Side-chain recognition between a nanobody and a cyanobacterial ribonuclease P protein

Target, the ribonuclease P protein component from Cyanophyceae: MSLARQYRLRSPKAFTQVYRAGKRAGARCLAIKALKLPEQAQSGCSGSRFGISISRKVSKKAVVRNRIKRQIRAALRSLLPQVQAGWQVVISVRSAGAACQYDEFLRELEKLLAKLEVIDGRP

Starting nanobody (VHH): QVQLVESGGGLVQAGGSLRLACIASGRTEGIFSMAWFRQAPGKEREFVAAIRGGTDDTYYGESVKGRFTISRDNAKNTVYLQMNRLKPEDTAVYFCAARKEFLFSVSDKDEYDFWGQGTQVTVSS

A model of the two together, with the target as the first chain:
Amino acid sequence: MSLARQYRLRSPKAFTQVYRAGKRAGARCLAIKALKLPEQAQSGCSGSRFGISISRKVSKKAVVRNRIKRQIRAALRSLLPQVQAGWQVVISVRSAGAACQYDEFLRELEKLLAKLEVIDGRP
Amino acid sequence: QVQLVESGGGLVQAGGSLRLACIASGRTEGIFSMAWFRQAPGKEREFVAAIRGGTDDTYYGESVKGRFTISRDNAKNTVYLQMNRLKPEDTAVYFCAARKEFLFSVSDKDEYDFWGQGTQVTVSS
Repeated sequence: MSLARQYRLRSPKAFTQVYRAGKRAGARCLAIKALKLPEQAQSGCSGSRFGISISRKVSKKAVVRNRIKRQIRAALRSLLPQVQAGWQVVISVRSAGAACQYDEFLRELEKLLAKLEVIDGRP
Repeated sequence: QVQLVESGGGLVQAGGSLRLACIASGRTEGIFSMAWFRQAPGKEREFVAAIRGGTDDTYYGESVKGRFTISRDNAKNTVYLQMNRLKPEDTAVYFCAARKEFLFSVSDKDEYDFWGQGTQVTVSS
């Protein structure tokens, strides 16, 4: 797996909190919701964690959904140096995402995460 | 893979109670939702109840609210469905389902990857 476990959103409660209270942004392949946690609730790493939500409507084939997740995680790994502390982010794959590849995921994640201030927009 | 095995079905008179169990085994890490669906002869599978992993969040179909309770024993990877005040229309095969993906909706049968073989519940009048 290309993204270390410490950066993965794992708790069903945390996913629900992000869906209920997170700020949203969307693009063609992906949409995101992001929630900034209070400092006392943040974990020991950067405190930021990412989860992926992908419907079977994107693809009924598990091998395809797993490829998409791997590509998204690889893109997130490349963006980690820019990620601000204390964010919980859920990345949802849209129907068009089935045809998207790594470079499209990277470009969209950079744009969406910057828009919600999860990453610093500077090069 | 995840294997799901239901138990606890049977024949009961109207007004009675049954408790179903669904034991998950295999690669169970990462299960976000477990649910019960039911299917009467000639009908589509319908949503009964769901529970999100690691939380107390529970969800019920309208026809079973107030009569059925879903619960989880995390130590045993087991989900229970307590069915009270059973009615003849509750007669169906009850299926356990699980999903490793988080989706906001828990009631869409087409979003569940893993299914048990089902257990028959028959409610006589």

The target site combines helical residues (P12, K13, F15, T16, Y19, R20, R56, K57, K69), strand residue S53 and loop residues R10, S11, I54 and S55, mixing nonpolar surface with positive charge. All structures and outcomes here are computed, from models assessed at the interface, and none is measured.

Numbering is sequential along each chain, without an antibody scheme. Every swap is in the nanobody, and each variant is made from and compared with the parent sequence, the best design up to that point.

1. F32R and Y112W alter CDR1 and CDR3. F32 rests against target R10, P12 and F15, while Y112 only grazes target R56. Given these swaps, the model expects greatly diminished binding. No reliable pose emerges. Arginine plausibly suits a nonpolar patch beside a positive charge poorly, though the tryptophan may contribute.

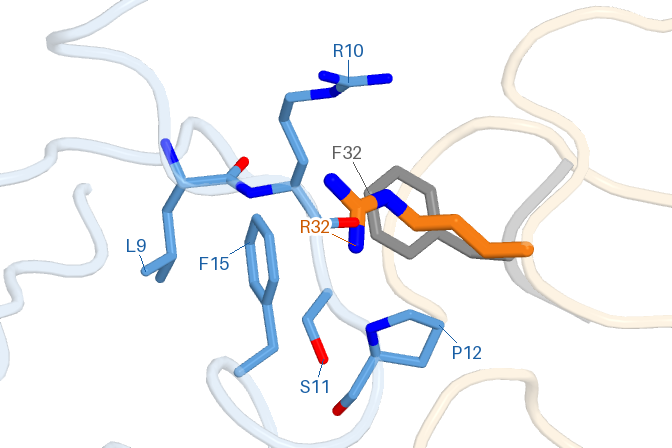
F32R overlaid on the parent pose near target R10, P12 and F15, with the old side chain gray, the new one orange and target residues blue. The close-ups each come from a single predicted structure, whose polar contacts are dashed; the text follows the consensus of the predictions, so the two can differ.

2. F102V and D108N both fall in CDR3. F102 lies against target F15 and Y19 and forms a backbone hydrogen bond to target S53; D108 brushes target K57. The variant should bind less tightly than the parent sequence. Its placement is uncertain, but valine probably covers less aromatic surface, and asparagine gives up a charge complementary to the lysine.

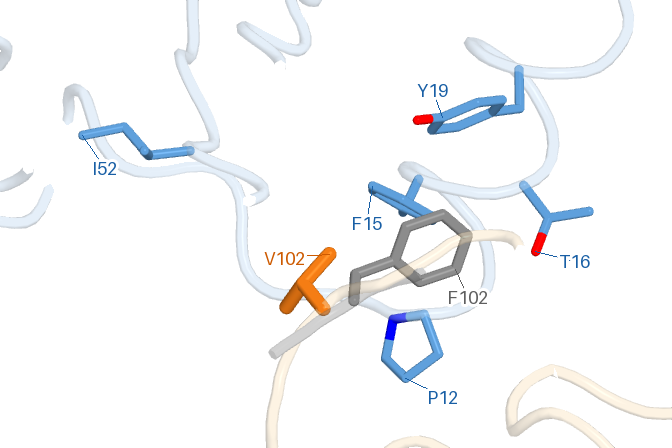
F102V with target P12, F15, T16 and Y19.

3. D57G and E111L remove acids from CDR2 and CDR3. D57 skims target T16 and R20; E111 sits against target S55 and hydrogen-bonds to it and to the R56 backbone. Modeling suggests that the binder loses much affinity. It finds no dependable pose. Leucine's side chain cannot form those hydrogen bonds, a likely cost, and glycine may loosen CDR2.

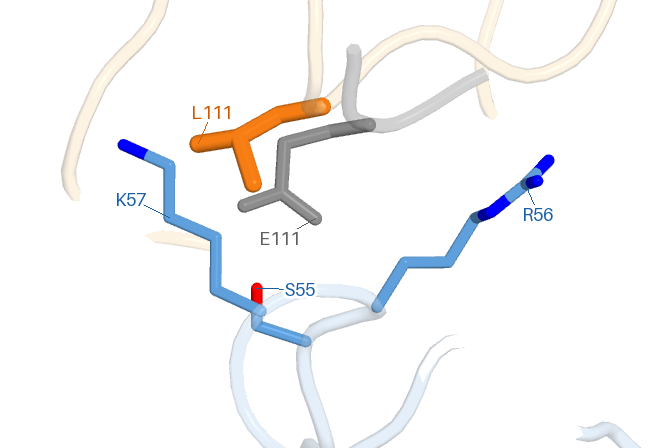
E111L with target S55, R56 and K57.

4. F102L and E111T change the ring on target F15 and Y19 and the acid bonded to target S55 and R56. The model expects diminished binding. The pose is unresolved. Leucine is hydrophobic but lacks a flat aromatic face, and threonine may be a poor stand-in for a carboxylate; either could be responsible.

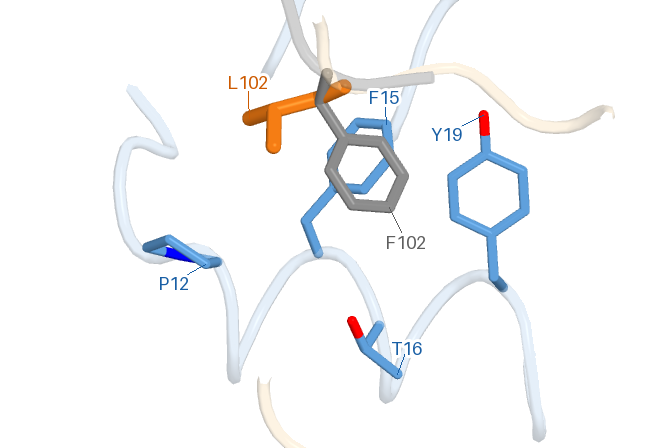
F102L with target P12, F15, T16 and Y19.

5. F102I, L103R and F104Q replace a hydrophobic stretch of CDR3, in which F102 meets target F15 and Y19, L103 meets S55 and F104 meets Y19. The variant should bind far less tightly than the parent sequence. No trustworthy complex forms. Losing both rings while bringing positive charge to a basic target is a plausible cause.

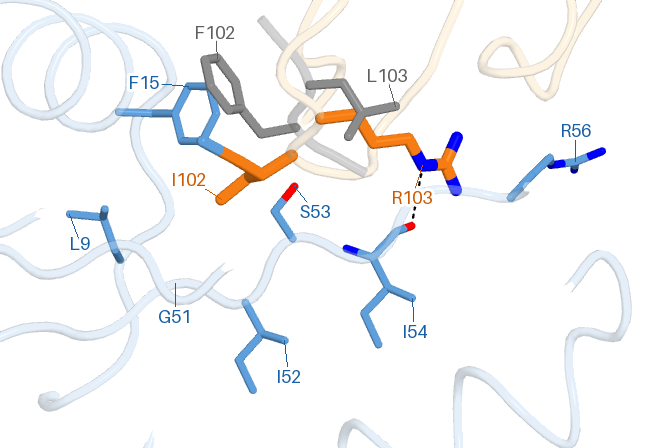
F102I and L103R with target F15, S53, I54 and R56.

6. R52G and T55Q lie in CDR2, where R52 lightly touches target P12 and T16, and T55 leans on target K13. Modeling suggests that the binder loses affinity. With no settled pose, these modest contacts explain little, although glycine might leave the loop less well supported.

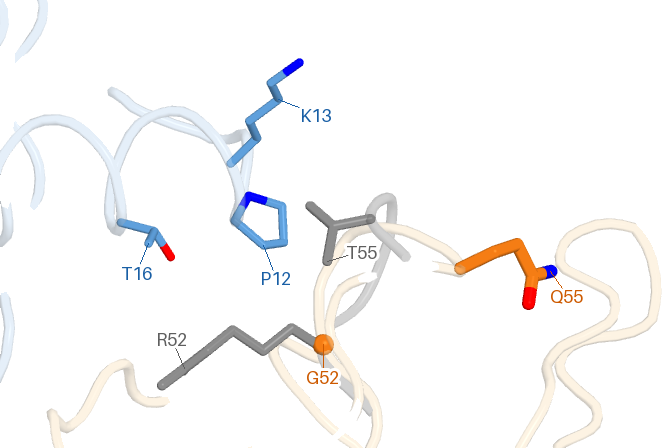
T55Q and R52G overlaid on the parent pose near target P12, K13 and T16.

7. L103I, D110E and Y112W are chemically conservative CDR3 swaps. L103 contacts target S55, D110 makes a backbone hydrogen bond to target R56, and Y112 grazes that arginine. The model expects diminished binding. The arrangement remains uncertain. Altered branching or bulk may disturb the loop, but no swap can be singled out.

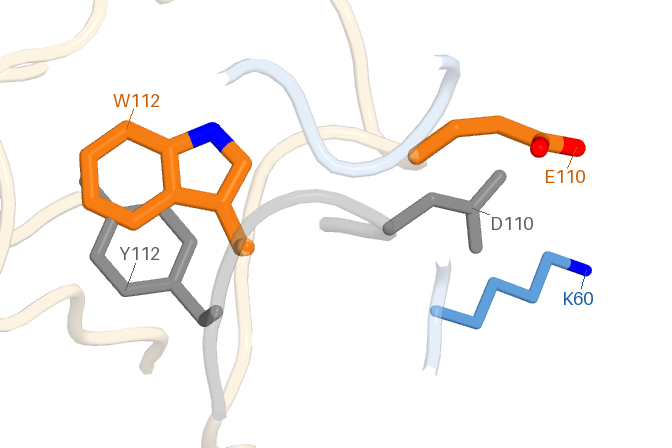
D110E and Y112W with target K60.

8. L103M and E111N change residues that both lie against target S55, with E111 also bonding to it and to the R56 backbone. The variant should bind far less tightly than the parent sequence. The model cannot place it reliably. Changing both neighbors of the serine together may weaken the hold on this segment.

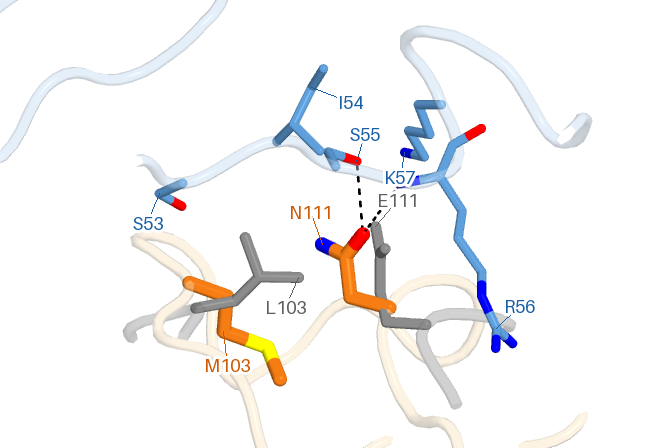
E111N and L103M with target S53, I54, S55, R56 and K57.

9. G30S in CDR1 and S105D in CDR3 alter residues without stable target contacts, while E111D shortens the acid at target S55 and R56. Modeling suggests that the binder roughly retains its affinity. D111 reproduces the glutamate's contacts, and S30 and D105 stay clear of the target. Binder L103 gains target S53 and I54, while binder T55 loses K13. A shorter carboxylate appears adequate, and the parent sequence stands.

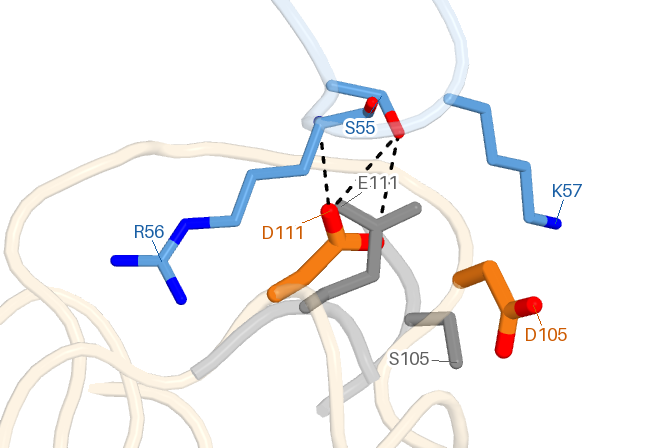
E111D and S105D with target S55, R56 and K57.

10. R52Y, T55Y and E111N change the light contact with target P12 and T16, the packing on K13 and the bonds to S55 and R56, respectively. The model expects essentially unaltered binding. Y52 makes no lasting contact, but Y55 spreads over target K13, T16, Q17 and R20, hydrogen-bonding to Q17. N111 keeps only the bond to the R56 backbone, while binder E101, F102 and F104 add contacts. Gains may offset losses, and E111N, shared with variant 8, is evidently tolerable in some settings. The parent sequence is kept.

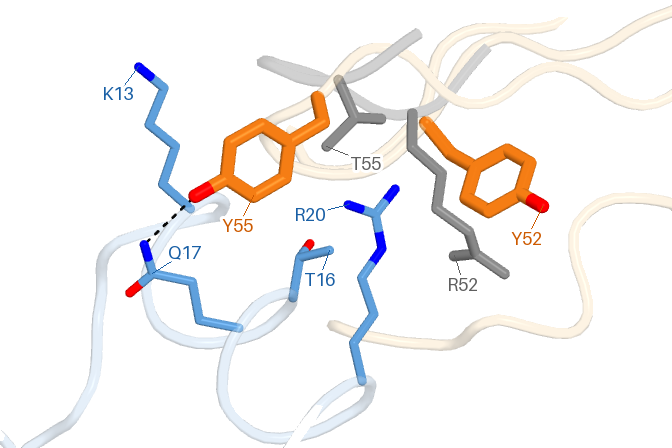
T55Y and R52Y with target K13, T16, Q17 and R20, the parent overlaid on the variant's pose.

11. D57Q, E101K and F102I alter the acid skimming target T16 and R20, a salt bridge to target K69, and the ring on target F15 and Y19. The variant should bind less tightly than the parent sequence. Its pose is not established. Charge reversal probably sets lysine against lysine, and an aliphatic residue again replaces the ring.

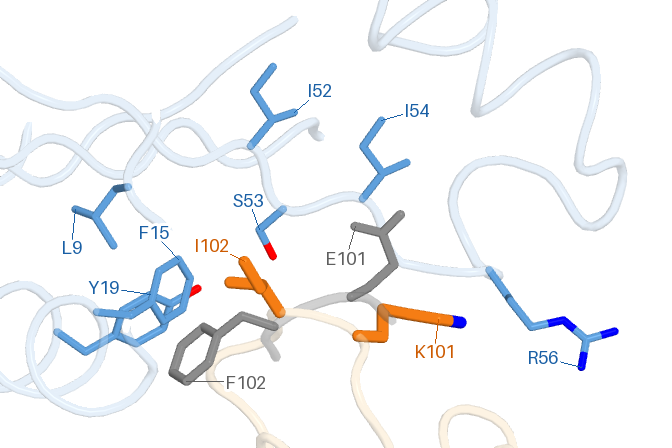
F102I and E101K with target F15, Y19, S53 and R56.

12. D57L and D110E replace the aspartate skimming target T16 and R20 and the one with a backbone hydrogen bond to target R56. Modeling suggests that the binder gains affinity. L57 now packs against R20, whereas E110 only grazes R56 and binder T55 loses target K13. Leucine resting on the arginine's hydrocarbon stem is a likely source of the gain, though the swaps are not separated. Both enter the parent sequence.

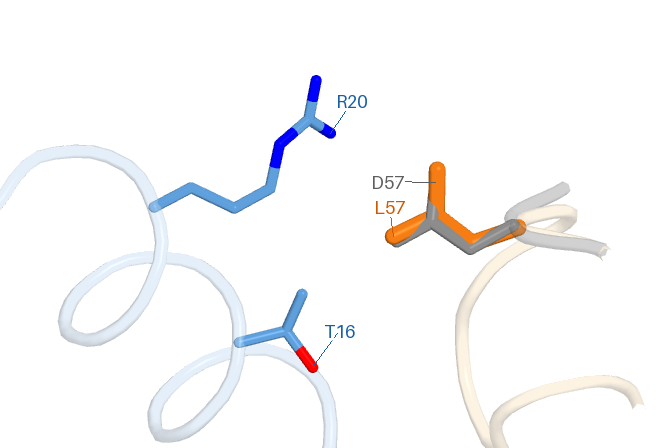
D57L with target T16 and R20, the parent overlaid on the variant's pose.

13. G53D changes a CDR2 glycine that brushes target P12 and K13, and E111Q neutralizes the acid packed and bonded against target S55 and R56. The model expects diminished binding. D53 hardly reaches P12, and Q111 keeps the hydrogen bonds but loses the packing. Binder T55 leaves target T16, although F102 gains it and D113 pairs with target R65. Lost packing or charge at 111 may matter, as may an acid beside the proline.

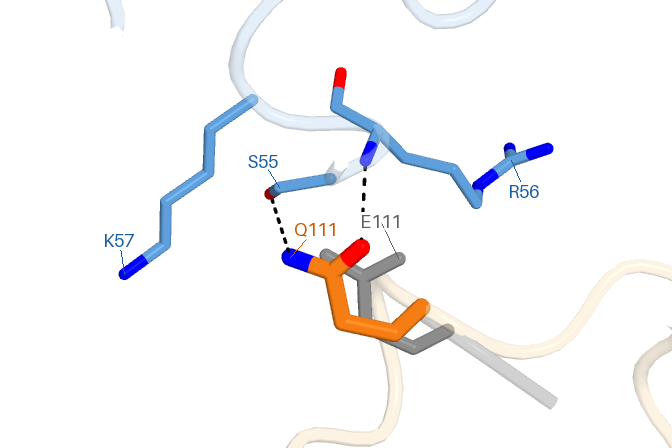
E111Q with target S55, R56 and K57.

14. F32N, G54F and T55G alter CDR1 and CDR2. F32 covers target P12 and F15, G54 skims K13, and T55 rests on T16. The variant should bind far less tightly than the parent sequence. No credible pose results. As in variant 1, a polar replacement probably serves the P12 and F15 patch poorly, and moving the glycine may reshape CDR2.

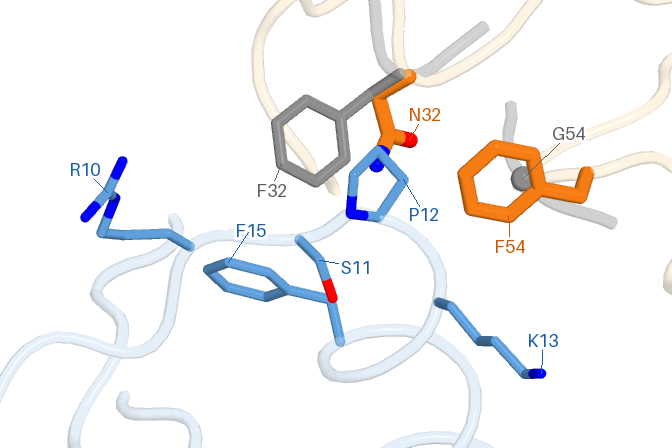
F32N and G54F with target P12, K13 and F15.

15. G53P and F104P put prolines in place of the glycine near target P12 and K13 and the ring on target Y19. Modeling suggests that the binder gains affinity. P53 only brushes P12, and P104 still lies against Y19. The contacts do not explain the gain, though stiffer loops might. Both swaps are carried forward.

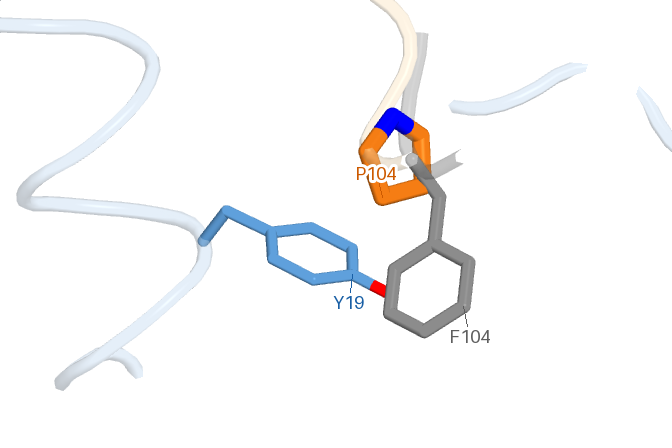
F104P with target Y19.

16. P53S, L57Y and Y112K change the proline brushing target P12, the leucine now lying on T16 and R20, and the tyrosine grazing R56. The model expects greatly improved binding. Binder S53 settles against P12, and Y57 keeps the leucine's packing while adding a hydrogen bond to R20. K112 and E111 gain backbone hydrogen bonds to target R56, and binder R52 meets target T16. These additions plausibly outweigh the approach of binder R99 to the like-charged R56, though no swap can claim sole credit. All three are kept.

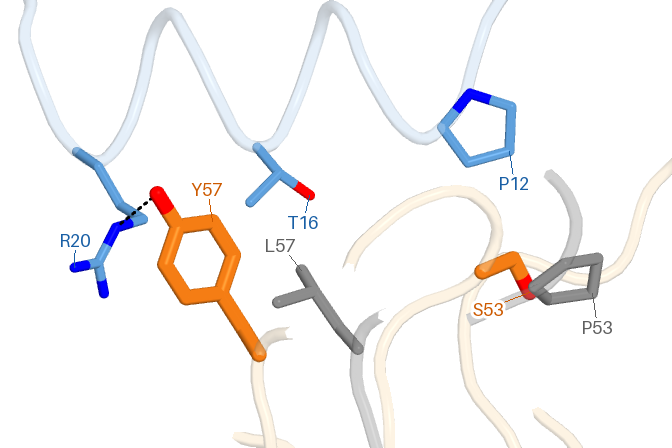
L57Y and P53S with target P12, T16 and R20.

Variant 16 is the best design overall, with a confidently modeled interface and far better predicted binding than the start. Its net changes are G53S, D57Y, F104P, D110E and Y112K.

Final nanobody: QVQLVESGGGLVQAGGSLRLACIASGRTEGIFSMAWFRQAPGKEREFVAAIRSGTDYTYYGESVKGRFTISRDNAKNTVYLQMNRLKPEDTAVYFCAARKEFLPSVSDKEEKDFWGQGTQVTVSS

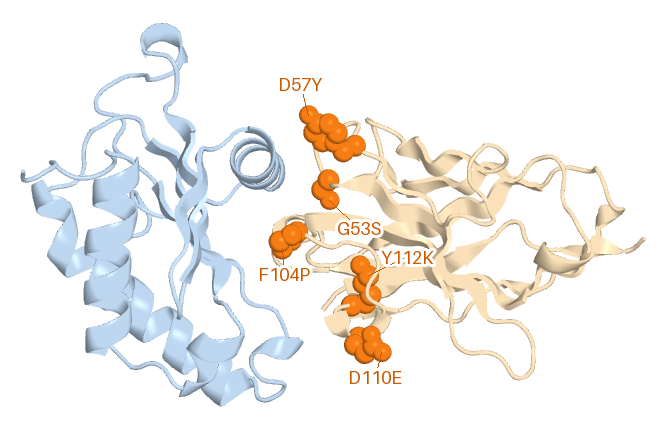
The final complex, with the target pale blue, the binder pale orange and side chains that differ from the start as orange spheres.

The predictions favor a binder that covers the target's nonpolar patch and complements the surrounding positive charge. Aromatic F32 and F102 cover target P12, F15 and Y19, with L103 on S55; proline can serve at 104. In CDR2 they favor a residue at 57 that packs on target T16 and R20, preferably a tyrosine that also hydrogen-bonds, and a small serine at 53.

Binder acids E101, D108 and D113 pair with target K69, K57 and R56, respectively, while residues 110 to 112 hold R56 through backbone hydrogen bonds. Glutamate or aspartate is the safest choice at 111, beside target S55.

The predictions argue against polar residues at 32, aliphatic ones at 102, charge reversal at 101 and tryptophan at 112. Because every variant combines swaps, these preferences remain inferences.